# Designing a helical minibinder against a DUF3102 protein

The target, a DUF3102 domain-containing protein from Pseudomonadaceae, offers a helical surface on which leucines, isoleucines and alanines lie among charged residues. A binder must cover the nonpolar patches while accommodating the charges beside them.

Target sequence: MTNIITAEASLATLAASINRCIREAESAARTAVELAIEAGQQLNTAKEQVPHGQWESWLSENVEAAPRTAQAYMRLAREVPLLSAEEAQRVADLPLREAMKAIATQPSAPANPRMPNMRVRKLDDRDRIKRAFGDSATKIRKVARMAEYGARIKPKDIASARRALEQALAQLAELERDHLDVDRVEERP

The starting binder has 67 residues and meets the target with two helices: SSAERAELLALLRTLAERQSALLERMEREGASPELVEEFRRSVRSGWRLYRAASPAFRRANREEAAS

Modelled complex:
Amino acid sequence: MTNIITAEASLATLAASINRCIREAESAARTAVELAIEAGQQLNTAKEQVPHGQWESWLSENVEAAPRTAQAYMRLAREVPLLSAEEAQRVADLPLREAMKAIATQPSAPANPRMPNMRVRKLDDRDRIKRAFGDSATKIRKVARMAEYGARIKPKDIASARRALEQALAQLAELERDHLDVDRVEERP
Amino acid sequence: SSAERAELLALLRTLAERQSALLERMEREGASPELVEEFRRSVRSGWRLYRAASPAFRRANREEAAS
């Protein structure tokens, strides 16, 4: 009987403690996004100052984040200011990993657990464009051989080659925008 | 047709030019040597293909126009 009040007080104390922990976790998540944006801004500034051809070396020697993580922070710092105030607030309220996903325009490749140089996304994009280009090369060689031997070139072979080339150009455009980040790559010259 | 072959050559040239431009940026910005070399092979293959296909397509265009 005497322990009922103690049990209720104990549960009320636990509930208050649980809710405090939840609020602190949410506040820490917002702080993590804000710090990631600040780090990304400073990384963008450093990239402007690092001599041409030395960015990846400088990054690996001086920054305690994987290159992919550093690039994600840099993208976050560039893209959040371009969002509407409502969308920027929504991104800022996300956990850091979700905020980075919300800004990313290219599929992540987190399933590769060992990447000594941390170049996973560039390797994935390289492989996609090599496959698309290989397809187009095969189809162009077919059409060129027919032309060389005077054979009639079928409209379907031309259309297939055009489609393969257009796919390769589309993949290249995504690569220029996403993981090589045309702005980051072009900012050094 | 001649127009279709010209479109293919134009697309192939555009692809090779944009790949070359991206490779040059990667080299200037110090991308990993392994990634650069693999991409350089792709660029080299693209230009080789363009150079092989261009005379054949131009010859076919002239033959079609002469008919």

All structures and outcomes here are computed, and none has been confirmed by experiment. Each design alters the best one so far, called the incumbent, and is compared with it.

## R25F

Judged against the incumbent, the R25F design has a far looser predicted hold on the target. R25, in the binder's first helix, only grazes target E176 and V182, and with phenylalanine no reliable pose emerges. So slight a contact hardly explains the loss, although a cation may suit these acidic surroundings. The starting design remains the incumbent.

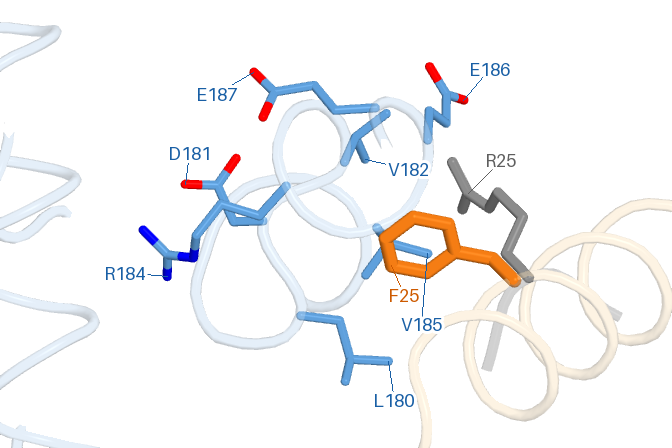
R25F overlaid on the earlier pose near target L180, V182 and E186, with the old side chain gray, the new one orange and target residues blue. Only one of the repeated predictions is pictured each time, with dashes for its possible hydrogen bonds; only those that persist from model to model count as bonds in the text.

## L8K+R59A

Carrying L8K+R59A, the binder is expected to attach far less firmly. L8, in the first helix, nestles among target V143, I158, A161 and R162, whereas R59, in the second, has no consistent partner. The design cannot be placed with confidence and is dropped. Burying a charge at position 8 is the likely cost, but the changes are not tested separately.

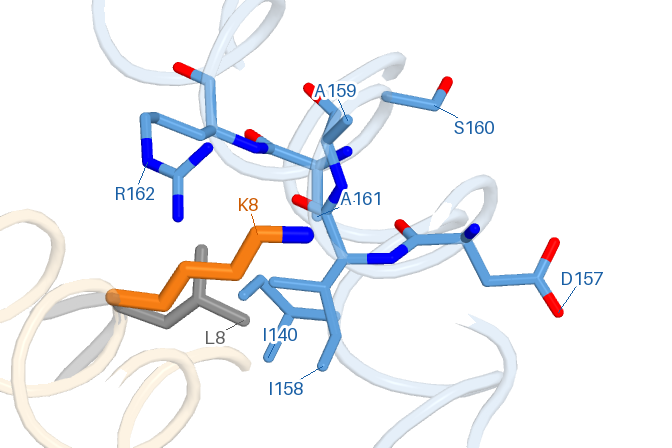
L8K overlaid on the earlier pose among target I140, I158, A161 and R162.

## F57V

Introduced into the incumbent, F57V produces a predicted loss in binding. The ring of F57, in the second helix, covers target V143 and A147; with valine the pose becomes uncertain. Such small target residues probably need a large partner to reach them, and F57 stays.

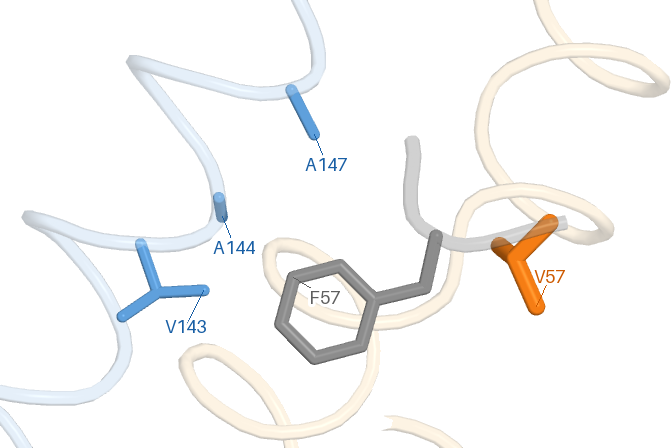
F57V overlaid on the earlier pose beside target V143, A144 and A147.

## P55R

Bearing P55R, the binder is predicted to bind more strongly. Neither residue touches the target consistently, but the pose shifts: binder A56 and R59 engage target E148, the latter through a salt bridge, while binder L11 leaves target R162. Removing a proline may let the second helix settle better. This design becomes the incumbent.

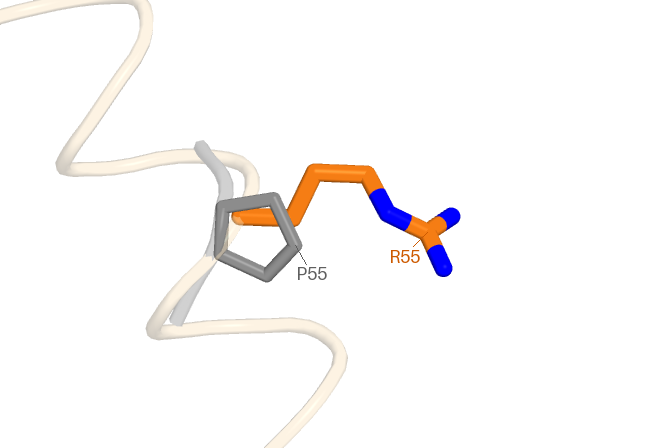
P55R, with no target residue near enough to be drawn.

## E4I

The computed verdict on E4I is a large loss in affinity. Both side chains, near the start of the first helix, touch target I158. The binder moves, however, losing contacts from its E7, R25 and A56 to target R162, E176 and E148, respectively. A more hydrophobic partner for I158 apparently does not compensate, and E4 is retained.

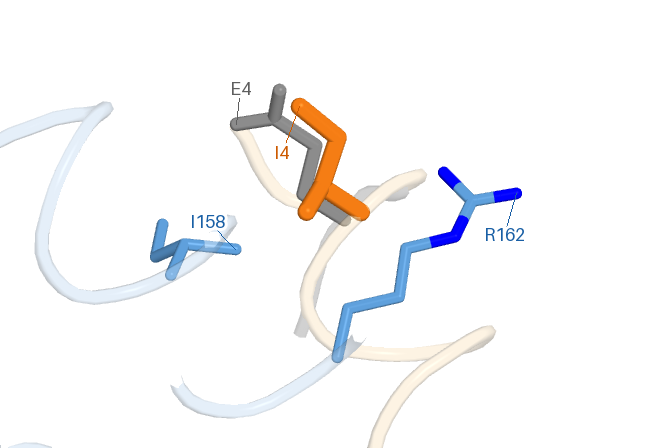
E4I beside target I158 and R162.

## L22H

L22H strengthens predicted binding. Leucine at this first-helix position reaches only target L175, while histidine also meets L172, E176 and H179. A flat, polar ring plausibly suits this boundary between leucines and polar residues. In the shifted pose, binder E38 pairs with target K130 and binder L8 reaches I140, although the bridge from binder R59 to E148 is among the contacts lost. The incumbent now carries P55R+L22H.

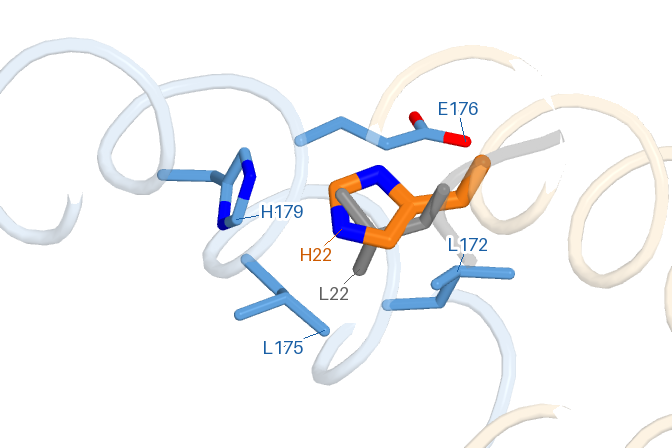
L22H among target L172, L175, E176 and H179.

## F39L

Against the incumbent, the F39L design has a looser modelled grip. F39, in the second helix, rests against target F133 and L175, while leucine finds no lasting contact. Binder Q19 and S42 also leave F133 as L15 moves onto it. The aromatic ring seems to help organize this patch, and it stays.

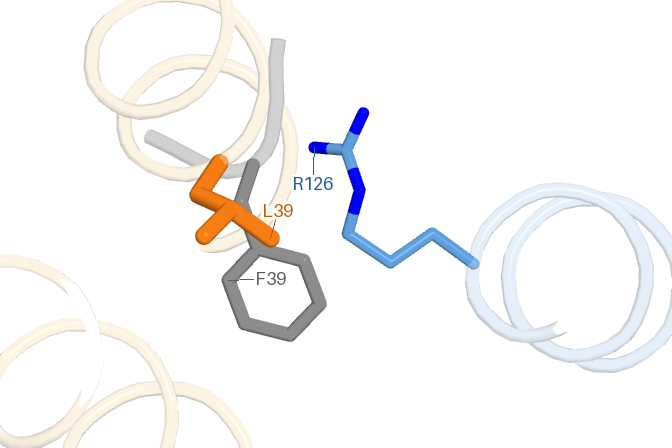
F39L near target R126, with the old binder superposed on the new pose.

## Q19F

With Q19F, the binder should attach far less firmly, according to the prediction. Glutamine in the first helix touches target F133; phenylalanine adds I129 and L172. Yet the pose shifts and binder F39 loses F133, suggesting that the two binder rings compete for one patch. The change is discarded.

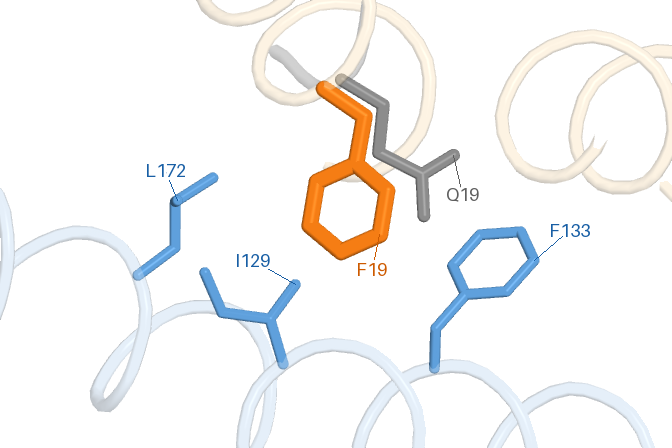
Q19F among target I129, F133 and L172, with the old binder superposed on the new pose.

## A60L

Placed in the incumbent, A60L produces a large computed loss in binding. Alanine and leucine both contact target A147 from late in the second helix. The extra bulk finds no new partner and may be what displaces the binder, although the contacts leave the size of the loss unexplained. A60 is kept.

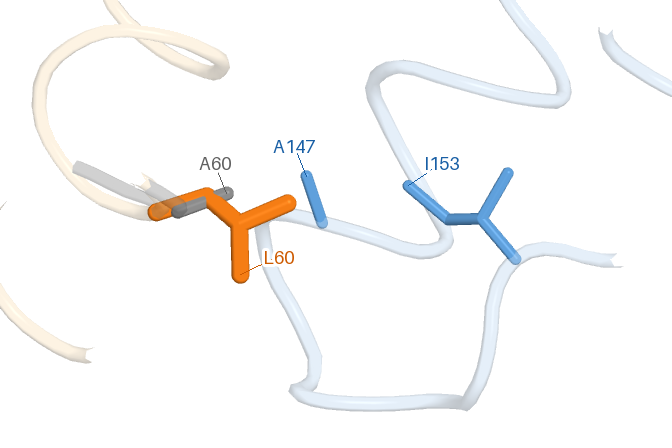
A60L near target A147 and I153, with the old binder superposed on the new pose.

## L11F+E29D

Bearing L11F+E29D, the binder is predicted to bind far less strongly. In the first helix, F11 extends leucine's contact with target L165 to E166 and L169, and D29 forms a hydrogen bond with target H179, which glutamate only brushed. Meanwhile binder F39 and S42 lose target F133. That may outweigh the local gains, but neither change can be blamed alone. Both are dropped.

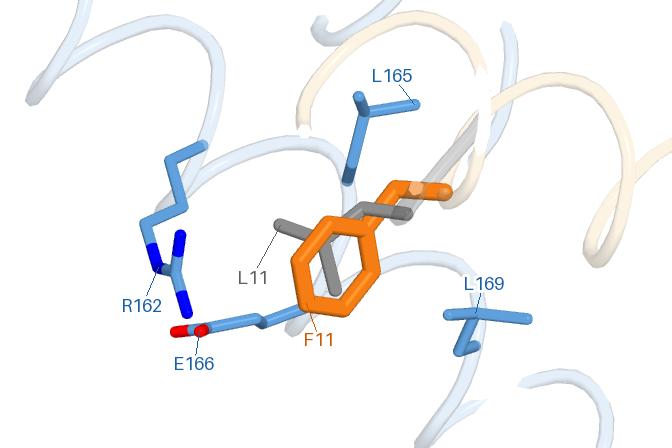
L11F beside target R162, L165, E166 and L169.

## A31H

The prediction for A31H is no real difference in affinity. Position 31 lies in the loop between the binder's helices, where neither residue holds the target. Contacts elsewhere vary, including a new hydrogen bond from binder R51 to target Q41, without net benefit. The incumbent stands.

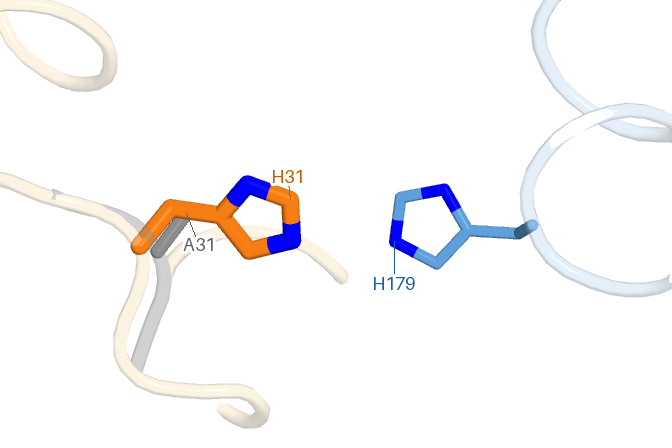
A31H near target H179, with the old binder superposed on the new pose.

## H22L+E29W

H22L+E29W greatly weakens predicted binding. Restoring leucine shrinks the contact at binder position 22 to target L175 alone, while W29 lies against target M118 and H179. The pose shifts and binder F39 leaves target F133. The loss agrees with the earlier benefit of histidine, though tryptophan may contribute too. Neither change is kept.

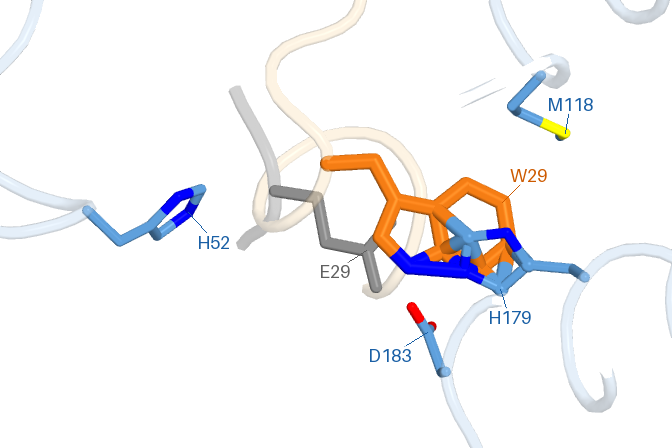
E29W among target H52, M118, H179 and D183.

## L11I

Compared with the incumbent, the L11I design holds the target more loosely in the model. Isoleucine keeps the contact with target L165 and adds L169, so lost contacts do not explain the result. As with phenylalanine, a wider footprint brings no gain, perhaps because leucine's shape fits this helical position better. L11 stays.

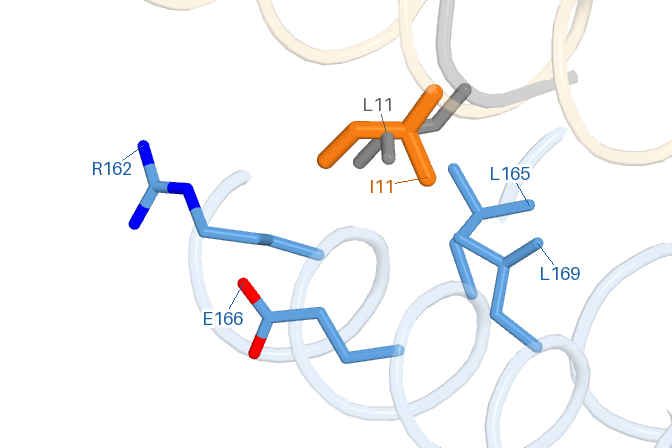
L11I beside target R162, L165, E166 and L169.

## L49S

Carrying L49S, the binder is expected to attach far less firmly. L49, in the second helix, covers target A137 and I140, but serine reaches only I140. As the pose shifts, binder L8 loses I140 and H22 loses target L172. A small hydroxyl side chain probably leaves this nonpolar patch poorly filled, and the change is dropped.

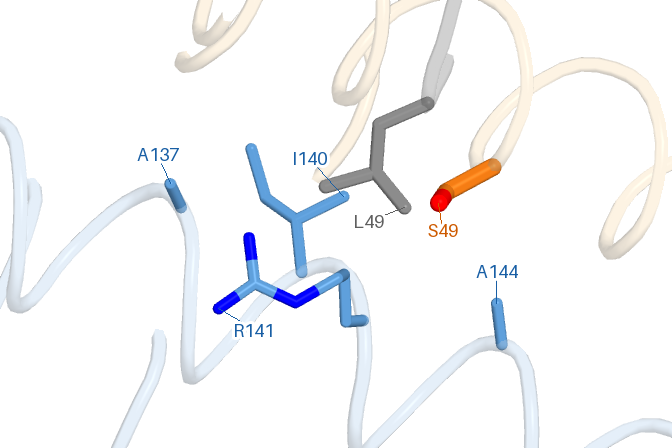
L49S facing target A137, I140, R141 and A144.

## E4F

In the incumbent, E4F produces a large predicted loss in binding. Glutamate lies against target I158, whereas the phenylalanine design yields no dependable pose. Together with E4I, this suggests that the position tolerates bulky hydrophobic residues poorly. E4 remains.

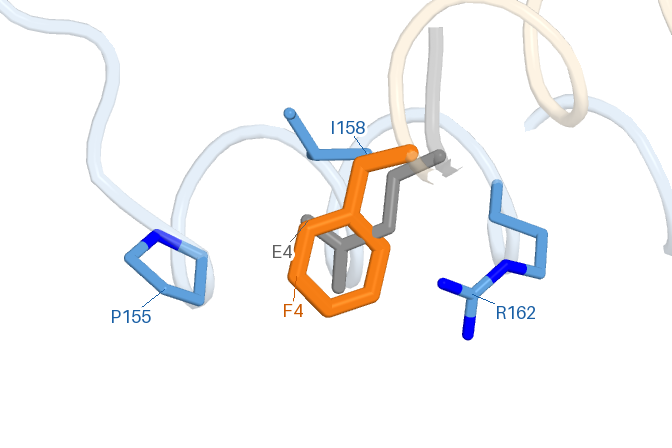
E4F near target P155, I158 and R162.

## L12Y+L35W

Bearing L12Y+L35W, the binder is modelled as binding more strongly. Y12, in the first helix, keeps leucine's contacts with target I140 and L165. W35, in the second, retains target R126 and adds K130, basic side chains that can lie favorably against an indole ring. Binder L49, A52 and A56 also gain target R141, P81 and A147, respectively. The credit cannot be divided, and both changes enter the incumbent.

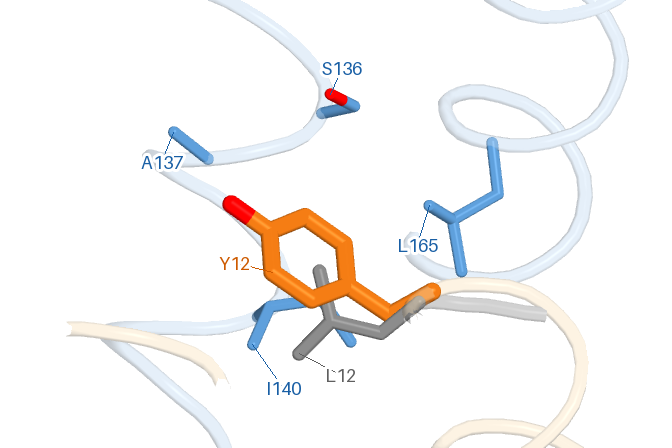
L12Y among target S136, A137, I140 and L165, with the old binder superposed on the new pose.

## E7P

The computed reading of E7P is essentially unchanged affinity. Proline in the first helix gives up the salt bridge to target R162, while binder R5 gains a contact with target I153. The bridge may be worth little, or its loss may be offset. The incumbent keeps E7.

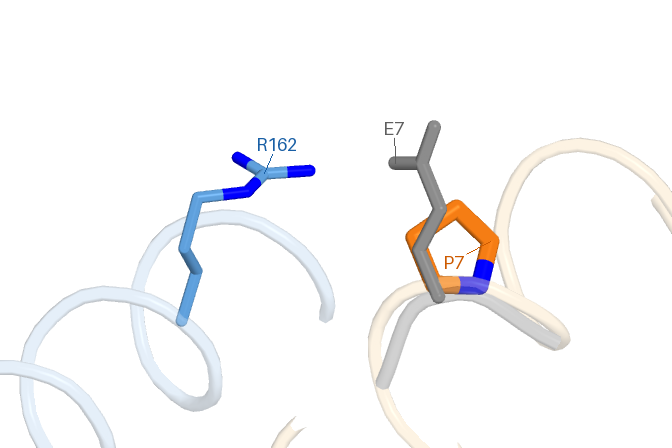
E7P near target R162.

## E4S

E4S leaves predicted binding about the same. Serine still touches target I158, although binder A52 loses target P81. Since serine is tolerated where isoleucine and phenylalanine were not, polarity or low bulk seems to matter more than charge. The change is not adopted.

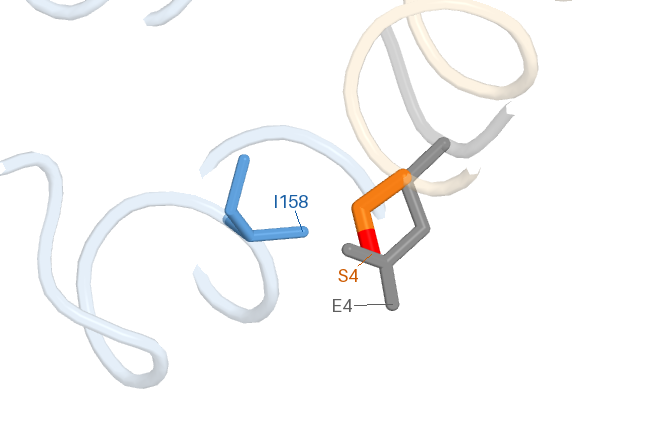
E4S beside target I158.

## The resulting binder

The best design carries L12Y+L22H+L35W+P55R. It has a confidently modelled interface and is predicted to bind far better than the starting design.

Final sequence: SSAERAELLALYRTLAERQSAHLERMEREGASPEWVEEFRRSVRSGWRLYRAASRAFRRANREEAAS

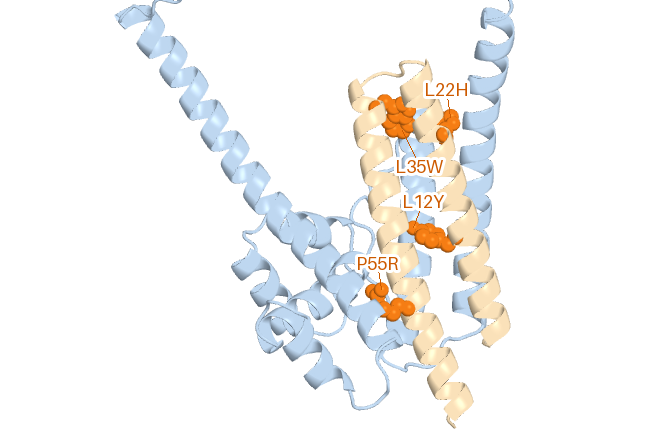
The final complex, with the target pale blue, the binder pale orange and side chains that differ from the start as orange spheres.

## What this target asks of a binder

The predictions favor a nonpolar core built from both binder helices. Leucines at 8, 11 and 15 follow the target surface from I158 through L165 to L169, L49 covers A137 and I140, and phenylalanines at 39 and 57 meet F133 and the V143/A147 patch. Tyrosine at 12 and tryptophan at 35 are favored as a pair.

Toward the margins, the models prefer histidine at 22, beside target L172 and E176, and arginine over proline at 55. Binder R18, E38, R48 and R58 form modelled salt bridges with target E176, K130, E34 and E48, though their individual worth is untested.

The predictions argue against shrinking binder positions 39, 49 or 57, replacing L11 with isoleucine, and probably placing a charge at 8. They also disfavor bulky hydrophobic residues in place of E4, Q19, R25 or A60. On this surface, extra local contact often comes with weaker predicted binding, especially when it draws binder F39 away from target F133.